# Antibody edits against a bacterial HTH crp-type domain-containing protein

Target, a bacterial HTH crp-type domain-containing protein (residues unprefixed): MIGNLALLDVYARVARIIRDLAQKQGEPVDGGLLIKERPTQQEIAGLIGTSRETVSRALNDFTRRGLLEMQGKKILVRWGFLQKVEDAA

Starting Fv (heavy chain H: and light chain L:, each numbered sequentially): VH: QVQLQESGPGLVKPSETLSLTCTVSGGSVSSRSWSWIRQPPGKGLEWIGYITRFDLTSYNPSLKSRVTISVDTAKNQFSLNLNSVTAADTAVYYCARQSGYDPKTQIYVDDLDVWGQGTPVTVSS VL: DIVMTQSPLSLPVTPGEPASMSCRSSQSLLYSKSNNFLDWYLQKPGQSPQLLIYLASNRASGVSDRFSGSGSGTNFTLKISRVEAEDVGVYYCMQTFFSPFTFGPGTKVDIK

Modelled complex:
């Protein structure tokens, strides 16, 4: 549907913020970069100009696709995620 | 030198929970990430999931929400629970250590560098 | 999920001769133009699997230099320069680039 193009653009912006955060403060660990304390989903939403619910859907989609692992404020950003964001740039 | 040993019941009834424990010796369960893998009789290997040293977990979607992996630091063990088992869950179950930092390539990896001996589990009435 | 395929599924070998087998992934496993997240494991009869090769081409500790891994992206090869009787078993490739980690179906190596 036409709304998917707008969601894909927002998903790309969420991915770039996660990549930037991982590169800036992520700790190298097994399988990727660990963000120990992410911004809230509301803070991410404010940075990219969307709703918290849309950010939540994007993060859940990335997790379902095996690109992120999330628990609480922690995110493991897997090497495959970083490569996909690099390839899309 | 790190060694891994699986333990648990060899026979589990359908619809019950399969519970297995992996005891780590020669190292700390807190220092690495750990995987569970299974192998149905005469078939290939299937990765079940892992738990990282930061308590993050990832599970094979083929097992959906039936699986839980956890760590007991006091006993230096990690465990597998698989709910609502069926005959399709009959397999040899392995625990394994993930390598972590590789100084040769200077990258962190998830290779399975130490394996337990495996424990056969049969799901049967 | 990343689908891993292996060829051949059965590989009869003669001791002293070379052997080769391949692994293909449904997506690229290459990170940063340098590292391929592809492992090879050997499961000898009645034993647990053991790591042979990690990151496509690096031998694990204690693994004979008769084993070599190569390839990049989606195509990978494991070679044994001279087969020995102890090499019998099933060889699995596995990717760890994306979750879930996925194994290939295995190449069963037997003496002719």

None of these binders has been made or assayed, and all structures and binding effects are predictions.

## CDR-H2 and CDR-L3

Round 1 applies H:Leu56Ile + L:Phe97Met to the starting design, the first reference. H:Leu56 in CDR-H2 lies against Met70, Gln71 and Leu76, and L:Phe97 in CDR-L3 against helical Trp79, Gly80 and Gln83. The pair is predicted to be beneficial and becomes the reference. The isoleucine contacts Glu69 and Lys74, while the methionine gives up Trp79 and forms a backbone hydrogen bond with Gly80. L:Ser99 gains a hydrogen bond to Glu69, and H:Tyr108 loses one to Trp79. Reshaped hydrophobic side chains may seat the loops better, but neither edit can be credited alone.

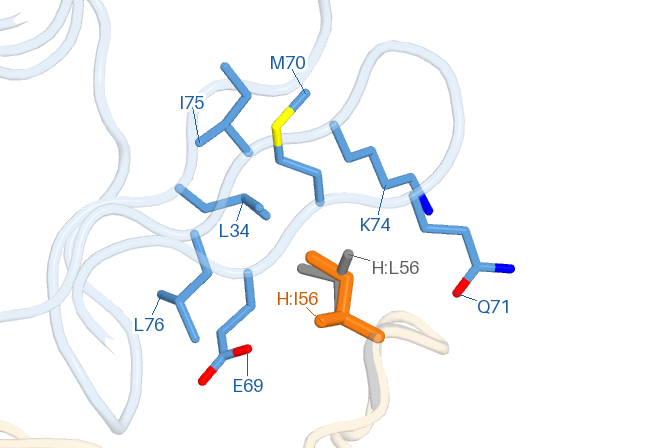
H:Leu56Ile near Glu69, Gln71, Lys74 and Leu76, with the old side chain gray, the new one orange and target residues blue. Only one of the repeated predictions is pictured each time, with dashes for its possible hydrogen bonds; some don't hold up in repeat predictions, and the text doesn't count them.

Round 2 tests L:Ser99Tyr in CDR-L3, where the serine hydrogen-bonds to Glu69 and to the Gly66 backbone. The prediction is deleterious. Tyrosine keeps the backbone bond and spreads over Leu68, Glu69 and Arg78, but its bond to Glu69 is gone, as is that between H:Tyr50 and Arg78. The ring probably crowds this polar cluster.

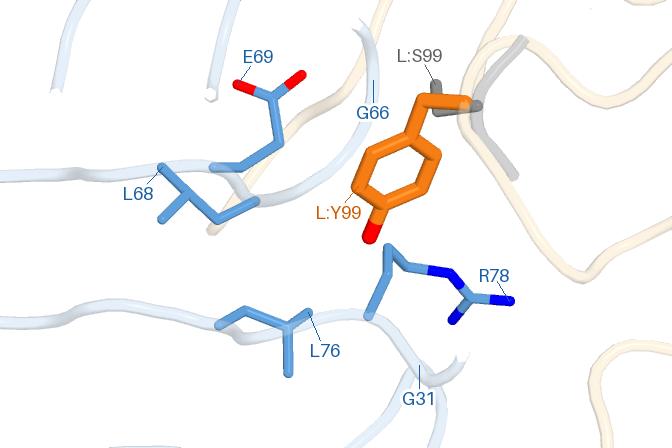
L:Ser99Tyr among Gly66, Leu68, Glu69 and Arg78.

Round 3 changes the same Gly66- and Glu69-binding serine with L:Ser99Thr. This edit is predicted to be beneficial and is carried forward. Threonine preserves those bonds and adds contact with Arg78, although some hydrogen bonds elsewhere lapse, including that of L:Met97 to Gly80. Its methyl group likely fills space without displacing the hydroxyl.

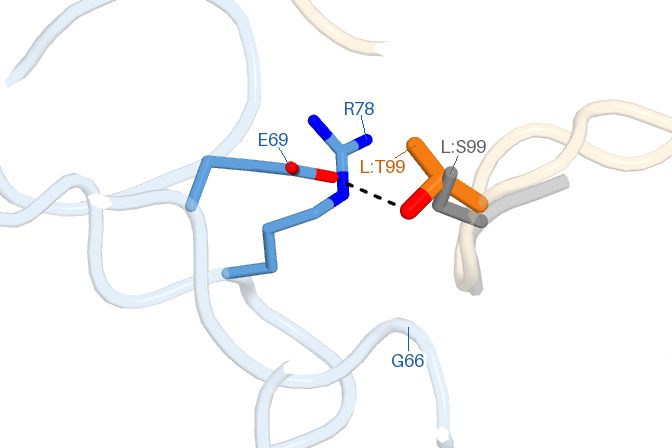
L:Ser99Thr with Gly66, Glu69 and Arg78.

In round 4, L:Phe98Met + L:Phe101Ser replaces two CDR-L3 rings, the first resting on Leu67, Gly80 and Lys84, the second on Arg78. A deleterious effect is predicted. Methionine no longer reaches Gly80, and serine makes no lasting target contact. Lost aromatic packing is the likely cost, though its division between the sites is unknown.

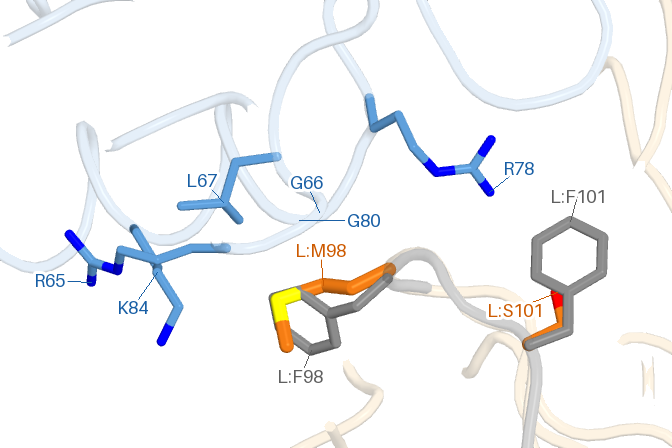
L:Phe98Met + L:Phe101Ser near Leu67, Arg78, Gly80 and Lys84.

Round 5 tries L:Phe98Leu + L:Thr99Asn, altering the ring over Leu67, Gly80 and Lys84 and the threonine that engages Gly66, Glu69 and Arg78. Together they are predicted to be deleterious. Both new residues retain their partners, so the contacts offer no clear explanation.

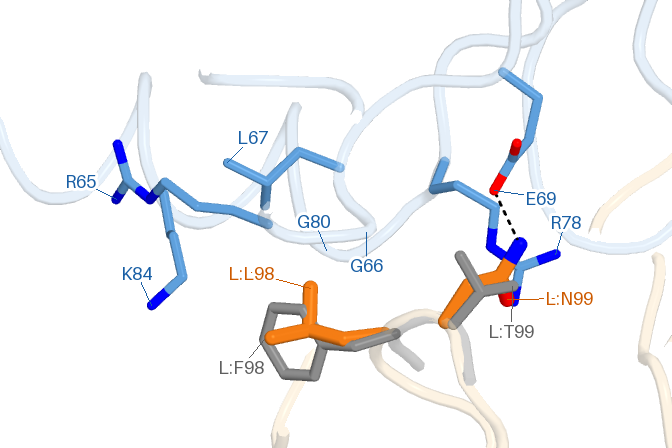
L:Phe98Leu + L:Thr99Asn with Gly66, Leu67, Glu69, Arg78 and Lys84.

## Heavy-chain loops at the strands and Asp30

Round 6 introduces H:Phe54Leu in CDR-H2. The phenylalanine covers the strand residues Val29, Leu34 and Leu76, and its backbone hydrogen-bonds to Lys74. The edit is predicted to be deleterious. Leucine keeps only Leu34 and Lys74, and the salt bridge from H:Arg53 to Asp30 disappears. A branched side chain may suit this surface less well than a flat ring.

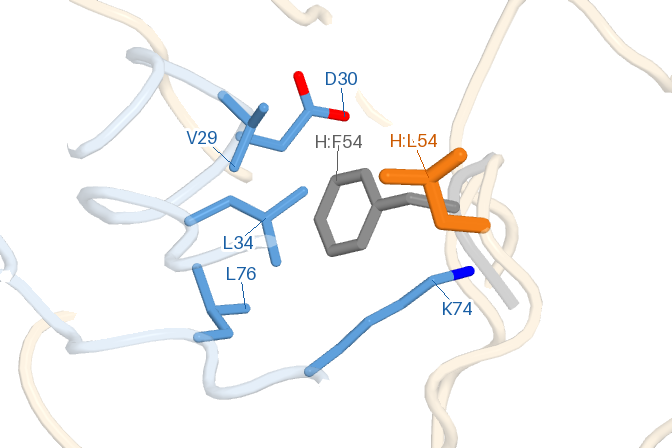
H:Phe54Leu beside Val29, Leu34, Lys74 and Leu76.

H:Thr57Ile, in round 7, changes a CDR-H2 residue that only grazes Glu69 and Gln71. The predicted effect is neutral, and the reference stands. Isoleucine finds no stable partner, consistent with a peripheral position.

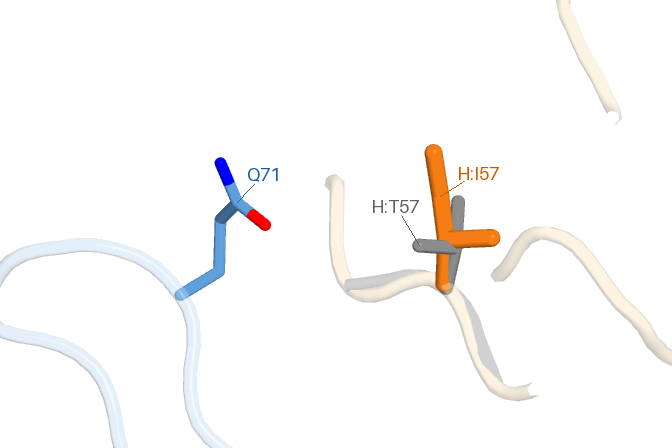
H:Thr57Ile near Gln71.

Round 8 makes H:Asp110Ala in CDR-H3, where the aspartate forms a salt bridge with Arg78. It is predicted to be deleterious. Alanine merely brushes Asp30, while H:Gln98 gains a hydrogen bond to that residue and H:Arg53 switches from Asp30 to Glu27. In this background, the rearrangement apparently fails to repay the lost bridge.

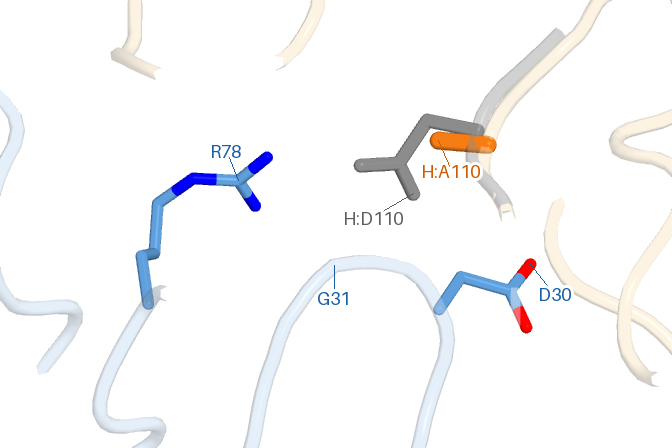
H:Asp110Ala with Asp30, Gly31 and Arg78.

## Around Asp30, Gln71 and Arg78

Round 9 combines H:Ser33Asp + H:Tyr108Phe + L:Phe101Val. H:Ser33 in CDR-H1 hydrogen-bonds to Asp30, H:Tyr108 in CDR-H3 lies along Pro28, Val29 and Asp30, and L:Phe101 rests on Arg78. The set is predicted to be strongly deleterious. The new aspartate puts negative charge beside Asp30, the phenylalanine keeps only Pro28 and Val29, and the valine loses Arg78. Charge repulsion and lost packing are plausible causes, but neither is isolated.

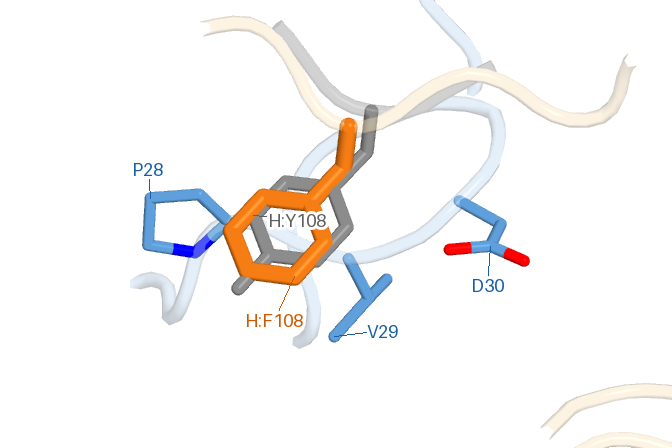
H:Tyr108Phe with Pro28, Val29 and Asp30.

Round 10 applies H:Tyr50Ala + H:Asp55Glu + L:Met97Ser. In CDR-H2, H:Tyr50 hydrogen-bonds to Arg78 and H:Asp55 skims Gln71 and Lys74, while L:Met97 contacts Gly80 and Gln83. Here the prediction is strongly deleterious. The complex cannot be modelled reliably, so no new contacts can be assigned. Shortening contact residues on both chains may remove too much support.

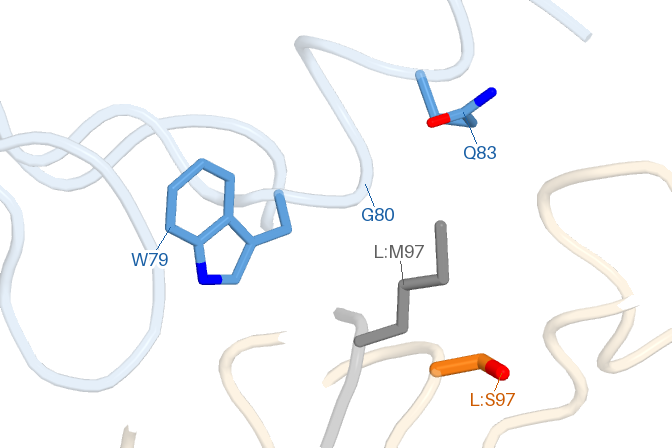
L:Met97Ser near Trp79, Gly80 and Gln83.

Round 11 tests H:Asp55Gly alone, at the aspartate lying loosely beside Gln71 and Lys74. It is predicted to be neutral and is not retained. Glycine hydrogen-bonds to Gln71 through its backbone, suggesting that the acidic side chain contributes little.

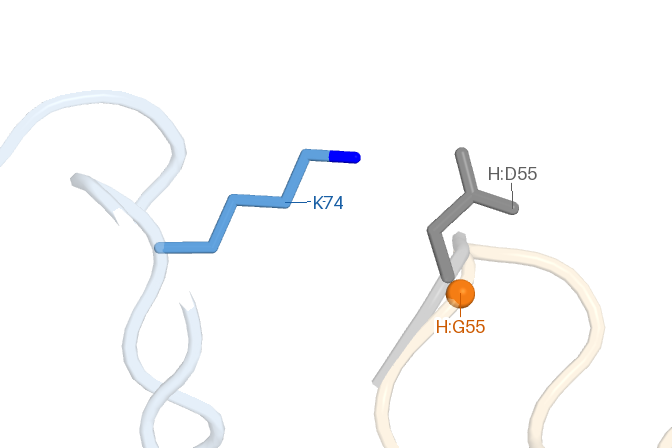
H:Asp55Gly near Lys74.

Round 12 joins H:Phe54His + H:Val109Leu + H:Asp110Ala. H:Phe54 covers Val29, Leu34 and Leu76 and bonds to Lys74, H:Val109 in CDR-H3 lightly contacts Asp30, and H:Asp110 pairs with Arg78. The combination is predicted to be beneficial and becomes the reference. Histidine keeps Leu34 and Lys74, while leucine and alanine only graze Asp30. Hydrogen bonds appear from H:Asp55 to Gln71, from H:Gln98 to Asp30, and between the backbones of H:Tyr108 and Gly31.

Since H:Asp110Ala alone is predicted to be deleterious, its effect is either offset or altered by the accompanying edits. The Gly31 bond, absent in round 8, suggests a better-seated CDR-H3, but no single edit can take the credit.

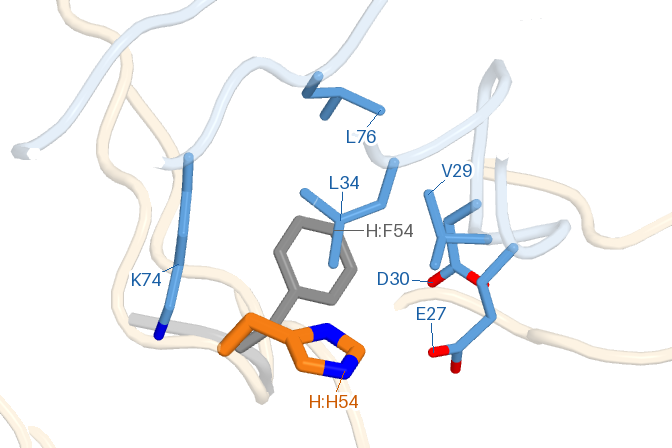
H:Phe54His among Val29, Leu34, Lys74 and Leu76.

## The helical face and its flanks

Round 13 makes L:Tyr31Phe in CDR-L1, where the tyrosine lies against Trp79, Leu82 and Gln83. A strongly deleterious effect is predicted. The ring keeps Trp79 and Leu82 but loses Gln83, and the bonds from H:Gln98 to Asp30 and H:Tyr108 to Gly31 vanish. The hydroxyl may help position the binder, although these contacts only partly explain so large an effect.

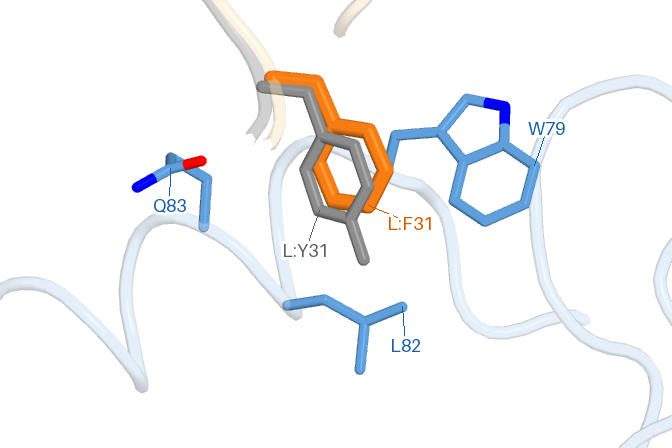
L:Tyr31Phe against Trp79, Leu82 and Gln83.

Round 14 tries L:Leu30Gln + L:Tyr31Asp, changing the same helix-bound tyrosine and a neighbor that just reaches Gln83. The pair is predicted to be strongly deleterious. Both new residues only skim Gln83, and hydrogen bonds gained from L:Ser32 to Glu86 and H:Thr57 to Gln71 do not compensate. A short, charged side chain is probably poor cover for Trp79 and Leu82.

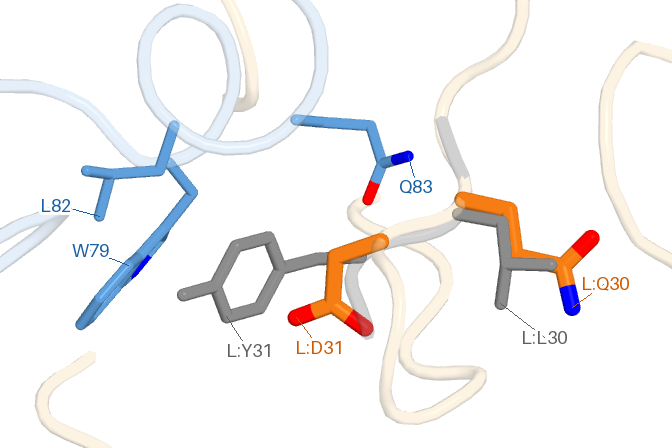
L:Leu30Gln + L:Tyr31Asp near Trp79, Leu82 and Gln83.

Round 15 combines H:Arg53Lys + H:Tyr108Phe + L:Phe98Tyr. H:Arg53 in CDR-H2 pairs with Glu27, H:Tyr108 engages Pro28, Val29 and Gly31, and L:Phe98 contacts Leu67, Gly80 and Lys84. The set is predicted to be neutral, leaving the reference unchanged. Lysine loses the salt bridge, whereas both rings keep their partners. Unless opposing effects cancel, that bridge and the ring hydroxyls matter little here.

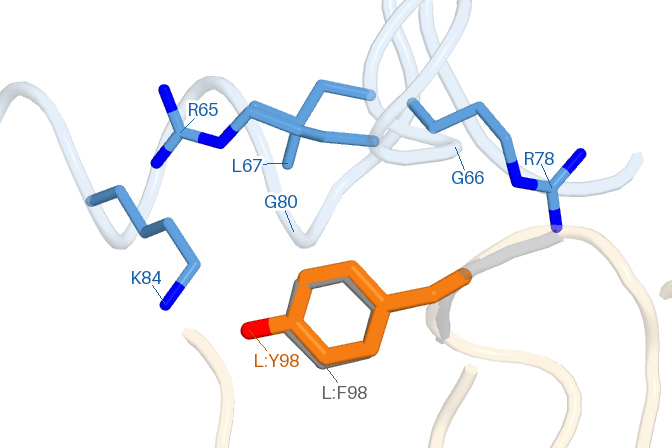
L:Phe98Tyr with Leu67, Gly80 and Lys84.

## The assembled interface

The best design comes from round 12 and carries H:Phe54His + H:Leu56Ile + H:Val109Leu + H:Asp110Ala + L:Phe97Met + L:Ser99Thr. It is predicted to be a large improvement on the start, with a confidently modelled interface.

Final design: VH: QVQLQESGPGLVKPSETLSLTCTVSGGSVSSRSWSWIRQPPGKGLEWIGYITRHDITSYNPSLKSRVTISVDTAKNQFSLNLNSVTAADTAVYYCARQSGYDPKTQIYLADLDVWGQGTPVTVSS VL: DIVMTQSPLSLPVTPGEPASMSCRSSQSLLYSKSNNFLDWYLQKPGQSPQLLIYLASNRASGVSDRFSGSGSGTNFTLKISRVEAEDVGVYYCMQTMFTPFTFGPGTKVDIK

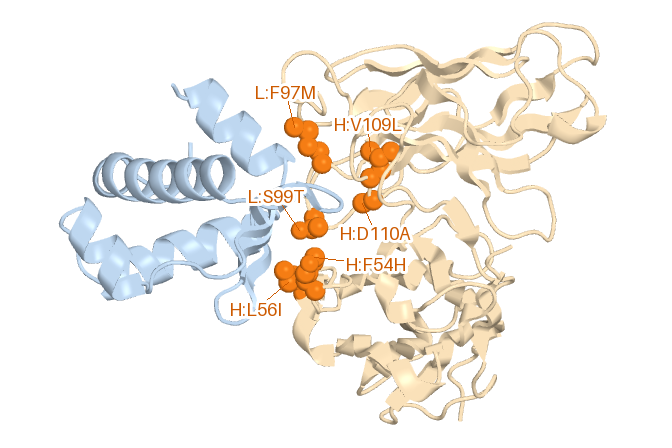
The final complex, with the target pale blue, the binder pale orange and side chains that differ from the start as orange spheres.

## What the predictions favor against this target

On the helical face, the predictions favor tyrosine at L:31, covering Trp79, Leu82 and Gln83; even phenylalanine is a poor substitute. They also favor methionine at L:97, supported only together with H:Ile56, and an aromatic ring at L:98 over Leu67, Gly80 and Lys84.

Around Glu69 and Arg78, the preferred arrangement is a small, hydroxyl-bearing threonine at L:99, flanked by H:Tyr50 and L:Phe101. The latter two are replaced only in combinations, all predicted to be deleterious, so their individual worth is uncertain.

Along Pro28 to Gly31, the predictions favor a ring at H:108 and uncharged hydrogen-bond donors, H:Ser33 and H:Gln98, facing Asp30. H:His54, beside Leu34, is favored together with H:Leu109 and H:Ala110, while H:55 and H:57 appear tolerant.

The changes to avoid are bulk at L:99, smaller side chains in place of the light-chain rings, leucine at H:54, probably added negative charge beside Asp30, and removal of the H:Asp110 salt bridge on its own.